# A minibinder against an MmcQ-like protein from Chitinophaga

A phenylalanine at the start of a target helix lay near the middle of the binding site on this MmcQ-like protein from Chitinophaga. The starting design, a 63-residue minibinder, approached it with two helices and an N-terminal loop. All structures and binding effects described here were computed, not measured.

Target sequence: MFELIKEYCLSLPAVAVKEKRNGGLYFSVYDRLFCILYQDAPQQVAFKCTPEVFHFLISRPAIVPAPQLARYHWVQLERSDVFPFSDLAMQIHAAYDMERKAGEPQVNVIPVPRSAPAIYFPTR

Starting binder sequence: MTFGSPPPETQRVMLRLNKRWYRRLRRALRDAPDGAEAERAEIRRDIRRSRRAIRELRRALAA

Backbone model:
């Protein structure tokens, strides 16, 4: 499961990945973080949700608010196999698409001037 | 999930990886120990979901 999800995340257009010391792979699009894959056992997975999906998912077994990211509606799967592969891939696509849209330049829309509720991936 | 359906290139990757996952599940079912009825039942459920996902992706890519 975990290796398939990793391969999927790497396939997403314009995706950037950074490995951190905690063994986590941090995936971003337009410098906006959408998914974290923790390589060390039990190989947990965290991803961003809409508020509605967040509240639904955290009510399910083996799904918790992501540590330090719950205020941004991130969930963390206690194992990579909590979902079937197809369901997890669709959830990650939804996270990716949400951050891609939020990160695209908007010439005709007034951006909210407060900090976007996103975790920047420092890719200097 | 159907809002903002993935583009065809992403659907092709999902299809390829779903087929690999399906094959892995079939192997796990074959190799499950005797008396592992709860484990076998879980694997069979995951096979059904994987097969459904493959069918849906093929249908989407054929359109």
């Amino acid at each position: 499961m975990f290796e398939l999800i990793k391969e999927y995340c790497l396939s997403l257009p314009a995706v950037a990945v950074k490995e951190k010391r905690n063994g986590g792979l941090y995936f971003s699009v337009y410098d906006r973080l959408f998914c974290i894959l923790y390589q060390d056992a039990p190989q947990q997975v965290a991803f961003k949700c809409t508020p509605e999906v967040f509240h639904f998912l955290i009510s399910r077994p083996a799904i918790v608010p992501a540590p330090q990211l719950a205020r941004y509606h991130w969930v963390q799967l206690e194992r990579s196999d909590v979902f079937p592969f197809s369901d997890l891939a669709m959830q990650i696509h939804a996270a990716y698409d949400m951050e891609r849209k939020a990160g695209e330049p908007q010439v005709n829309v007034i951006p909210v001037p407060r900090s976007a509720p996103a975790i920047y991936f420092p890719t200097r | 999930m159907t809002f903002g359906s993935p583009p065809p290139e992403t659907q092709r990757v999902m299809l390829r990886l779903n087929k690999r996952w399906y094959r892995r599940l079939r192997r796990a079912l074959r190799d499950a120990p005797d008396g592992a009825e709860a484990e076998r039942a879980e694997i069979r459920r995951d096979i059904r979901r994987s097969r459904r996902a493959i069918r849906e992706l093929r249908r989407a890519l054929a359109a």

Each trial was made from, and compared with, the best design so far, termed the reference. All replacements were in the binder.

## The N-terminal loop and helix 1

In trial 1, P6K, N18L and W21F put predicted binding far below the reference. Loop residue Lys6 formed a salt bridge with target Asp97 but lost the proline's contact with Met90. On helix 1, Leu18 still met target Phe85, while Phe21 kept Leu4 and Phe85 but no longer reached the target's Met1. The lost nonpolar contacts may have outweighed the salt bridge, although no replacement was isolated.

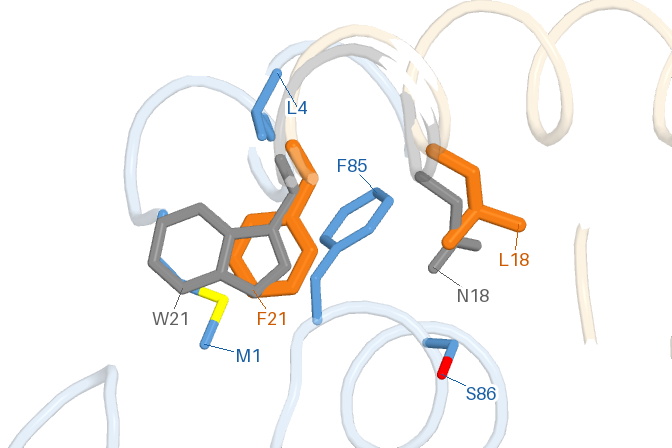
W21F and N18L beside target Met1, Leu4, Phe85 and Ser86, with old side chains in gray, new ones in orange and target residues in blue. Each close-up shows one of several predicted models, with close polar atoms joined by dashes; the discussion ignores those that don't recur across predictions.

In terms of predicted binding, the P6L variant of trial 2 was improved. Leucine lay against target Met90 and His93, as proline had. Binder Met1 gained contact with His93 and Phe3 with Ser86, although Arg16 lost its salt bridge to target Glu7. A larger, more flexible aliphatic residue probably helped the loop settle on this patch. P6L entered the reference.

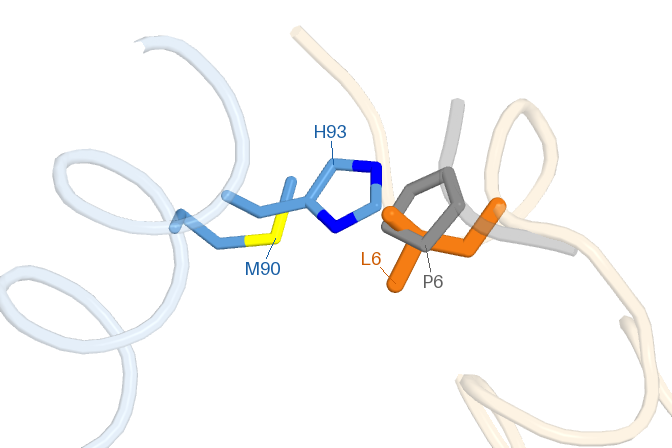
P6L beside target Met90 and His93.

Once F3Y, L17I and A53P were introduced in trial 3, the modelled interaction weakened greatly. Loop residue Tyr3 kept target Met90 but lost Ser86, and Ile17 on helix 1 kept Tyr8 and Phe85 but lost Glu7. Pro53 moved closer to target Ser86, but proline lacks a backbone amide hydrogen and may have distorted helix 2.

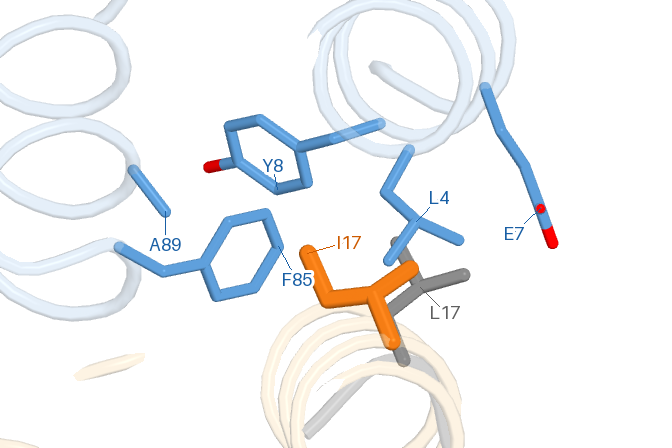
L17I among target Leu4, Glu7, Tyr8, Phe85 and Ala89.

For M14F with R49M, in trial 4, the prediction was much worse binding. Phe14 on helix 1 retained the methionine's partners, target Tyr8, Ala89 and Met90, and Met49 on helix 2 stayed against Pro84. Binder Phe3 lost target Ser86, but such small contact changes did not explain the decline. A rigid ring at 14 or the loss of charge at 49 could have contributed.

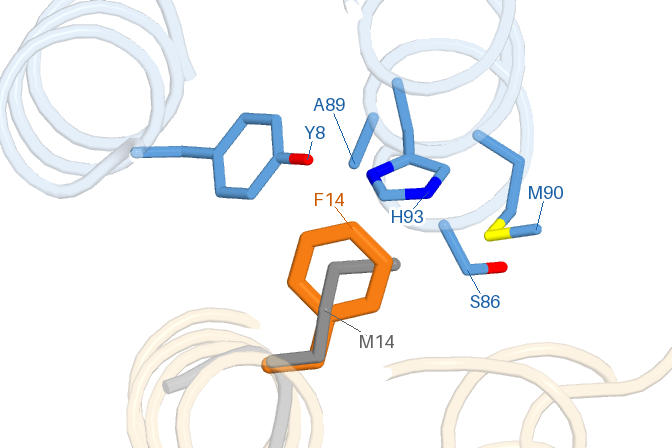
M14F among target Tyr8, Ser86, Ala89, Met90 and His93.

Trial 5 assessed L17I alone, and the computed verdict was a large loss. Leu17 had rested against target Glu7, Tyr8 and Phe85, whereas the variant could not be placed reliably on the target. Isoleucine is equally hydrophobic but branches nearer the backbone, so shape probably mattered here. This replacement could by itself have accounted for trial 3.

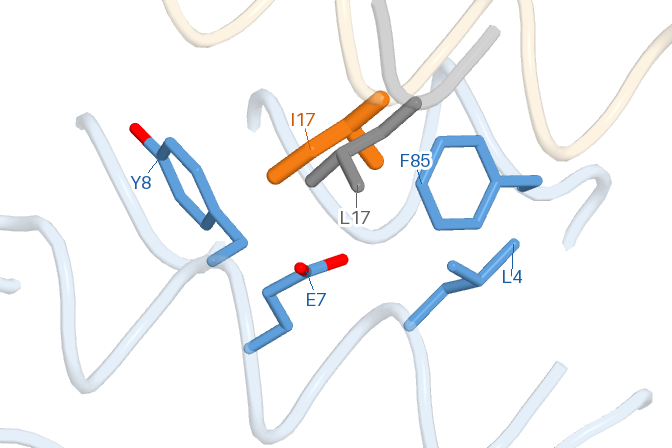
L17I beside target Leu4, Glu7, Tyr8 and Phe85.

## The surface around target Ser86 and Met90

When F3T, R24N and A53H were put into the binder in trial 6, predicted affinity fell steeply. His53 and Asn18 gained hydrogen bonds to target Ser86, but the smaller Thr3 lost that residue, and binder Met1 lost target His93. Asn24 on helix 1 only grazed target Leu4. The new polar bonds apparently did not compensate for the other changes.

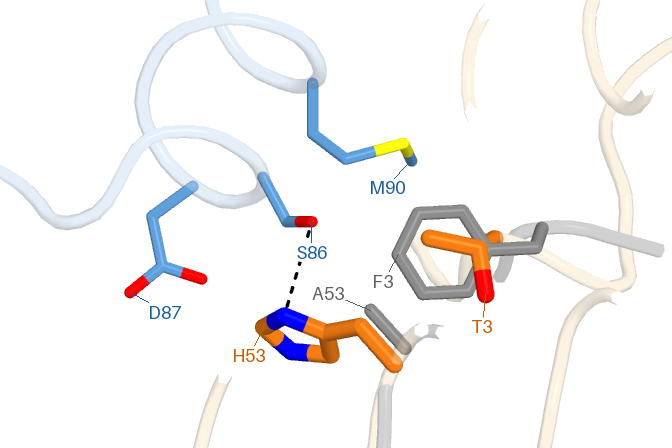
F3T and A53H near target Ser86, Asp87 and Met90.

In trial 7, L6Y, P7L and T10K left computed binding far below the reference. The binder adopted a different pose. Position 6 left target Met90 and His93 for Ile58, and position 7 lost its slight contact with His93. Lys10 hydrogen-bonded to the target backbone at Ile58, Arg60 and Ile63, whereas threonine had rested on Tyr8. The bulkier residues may not have fitted the original site.

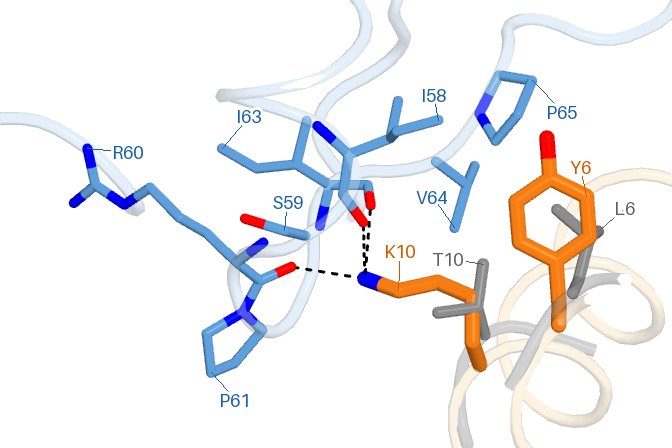
T10K and L6Y near target Ile58, Arg60 and Ile63, with the old binder laid onto the new pose.

The L17F, N18G and R49N variant of trial 8 was severely impaired in predicted binding. Phe17 added target Leu4 and Ser11 to the leucine's partners, but binder Thr10 lost Tyr8 and Val13 lost Ser11, suggesting that helix 1 had shifted. Gly18 only brushed target Phe85 and may have loosened the helix, and the shorter Asn49 no longer reached Pro84.

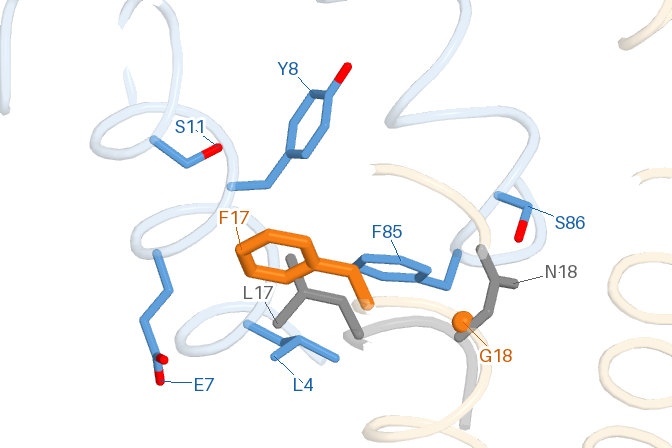
L17F and N18G near target Leu4, Glu7, Tyr8, Ser11, Phe85 and Ser86.

Once M1V and N18Y were introduced in trial 9, the predicted interaction weakened sharply, and no dependable binding geometry emerged. Binder Met1 had spanned target Met90, His93 and Ala94, and Asn18 had adjoined Phe85. Valine may have been too short or tyrosine too bulky; the trial could not distinguish these possibilities.

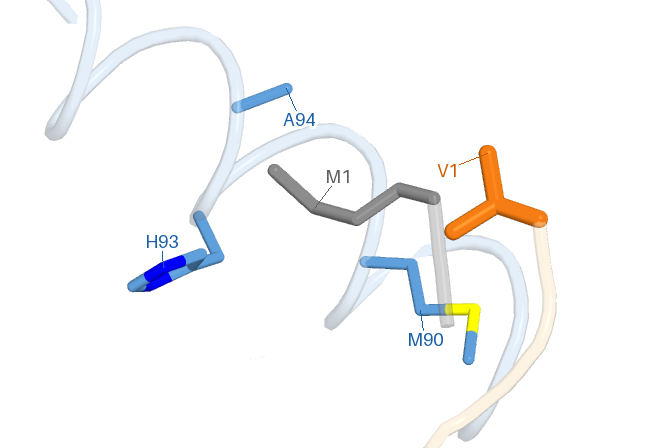
M1V beside target Met90, His93 and Ala94.

## Helix 2 and the target loop at Pro84

For N18T with D46H, in trial 10, the prediction was better binding. His46 on helix 2 lay against target Pro84, which aspartate had only skimmed. Thr18 made lighter contact with Phe85 than asparagine had, and binder Arg16 regained its salt bridge to Glu7. A ring plausibly suited the nonpolar proline better than a carboxylate did, but neither replacement was tested alone. Both were carried forward.

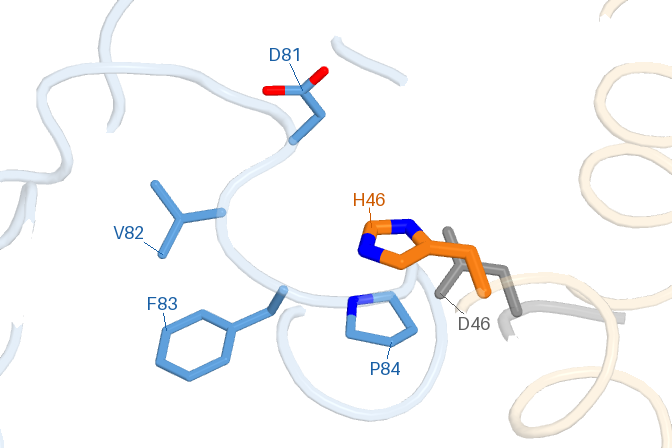
D46H beside target Asp81, Val82, Phe83 and Pro84.

Trial 11 assessed E42D, and the computed verdict was neutral. Neither acid made lasting contact with the target from this helix 2 position, which probably explained why shortening it mattered little. Glu42 was retained.

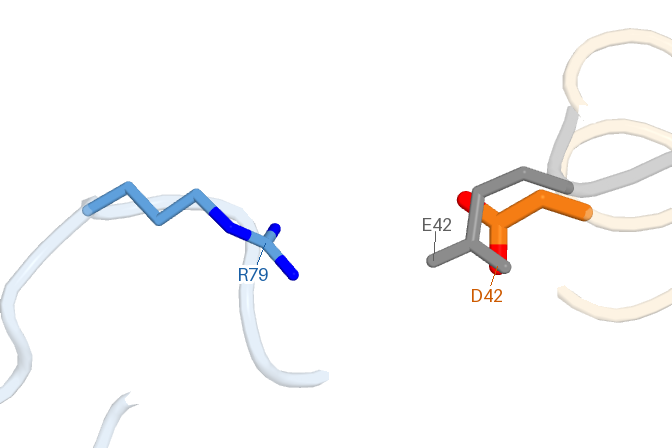
E42D near target Arg79.

When S50T was put into helix 2 in trial 12, predicted affinity held. Serine had no persistent partner, and threonine, larger by a methyl group, only grazed target Pro84. The reference was unchanged.

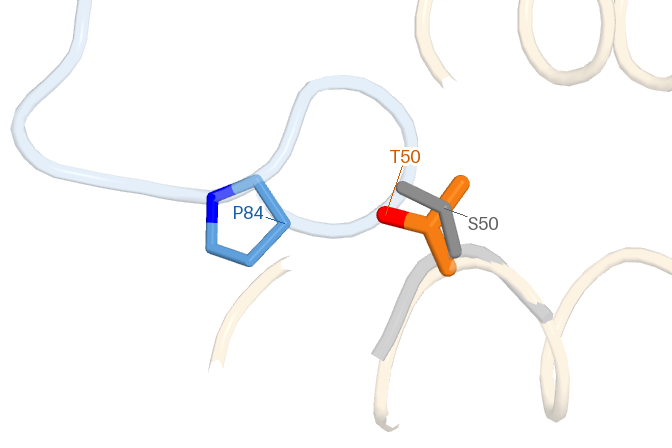
S50T near target Pro84.

## Helix 1 and the target's N-terminus

In trial 13, R24Q, A32S and D34G left predicted binding about level with the reference. Gln24 gave up the arginine's salt bridge to target Glu3 and only brushed the target's Met1 and Leu4, suggesting that this peripheral bridge contributed little. Loop positions 32 and 34 stayed clear of the target. None was adopted.

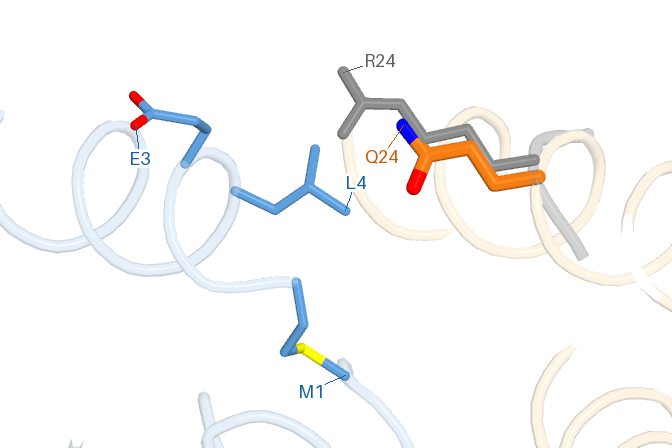
R24Q near target Met1, Glu3 and Leu4.

The W21H, R27Q and A60L variant of trial 14 was improved in computed binding. His21 kept the tryptophan's contacts with target Met1, Leu4 and Phe85, added Pro84, and hydrogen-bonded to the Phe85 backbone. Binder Glu42 gained a salt bridge to target Arg79, and His46 reached Phe83. The smaller ring may have let the binder sit closer, but Gln27 and Leu60, although off the interface, could also have contributed. All three entered the reference.

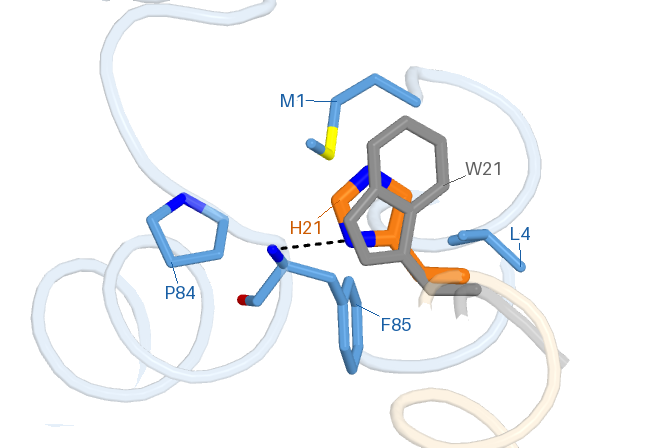
W21H among target Met1, Leu4, Pro84 and Phe85.

Once P8R and R24Q were introduced in trial 15, the modelled interaction persisted essentially unaltered. Position 8 on helix 1 remained away from the target. Gln24 again lost the bridge to target Glu3, while binder Met14 gained Phe85 and Leu17 gained Leu4. Neither replacement was kept.

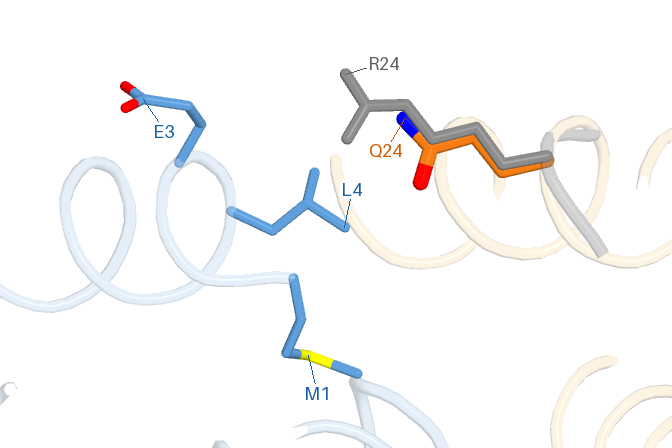
R24Q beside target Met1, Glu3 and Leu4.

For V13T with H21N, in trial 16, the prediction was little change in binding. Thr13 touched target Ser11 more lightly than valine had. Asn21 kept target Leu4 and Phe85 but lost Met1, Pro84 and the backbone hydrogen bond, and the bridges to Glu3 and Arg79 disappeared. Those contacts therefore seemed dispensable, which cautioned against crediting the hydrogen bond for trial 14. The reference was retained.

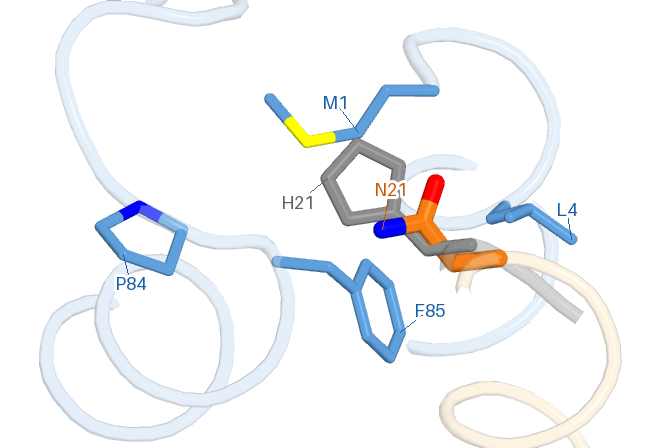
H21N among target Met1, Leu4, Pro84 and Phe85.

## The interface as a whole

The best design came from trial 14 and carried P6L, N18T, W21H, R27Q, D46H and A60L. It was predicted to bind far better than the starting design, with a confidently modelled interface.

Final binder sequence: MTFGSLPPETQRVMLRLTKRHYRRLRQALRDAPDGAEAERAEIRRHIRRSRRAIRELRRLLAA

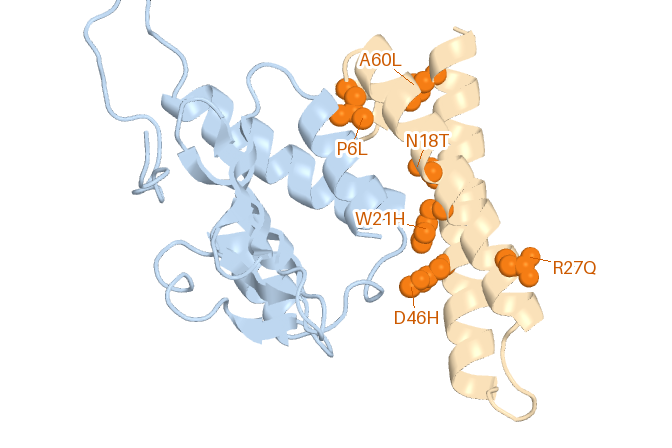
The final complex, with the target in pale blue, the binder in pale orange and side chains that differ from the start as orange spheres.

The predictions favored a closely fitted, largely nonpolar core. Binder Leu17 lay against target Tyr8 and Phe85, Met14 against Tyr8, Ala89 and Met90, and Thr10 against Tyr8. In the loop, Met1, Phe3 and Leu6 covered the patch around target Met90 and His93. Leucine was preferred to proline at 6 and to isoleucine at 17, the clearest single-residue results.

Near target Pro84 and Phe85, the favored designs had a small polar residue at binder position 18, histidine or asparagine at 21, and histidine at 46. Binder Arg16 and Arg20 paired with target Glu7, and Arg49 with Asp87, whereas the bridges to Glu3 and Arg79 appeared optional.

The predictions argued most directly against isoleucine at 17. Larger rings at 6, 14, 17 or 18, shorter side chains at 1 or 3, lysine at 6 or 10, proline at 53 and loss of Arg49 also accompanied large predicted losses, but only in combinations, so each remained a caution rather than an established cause.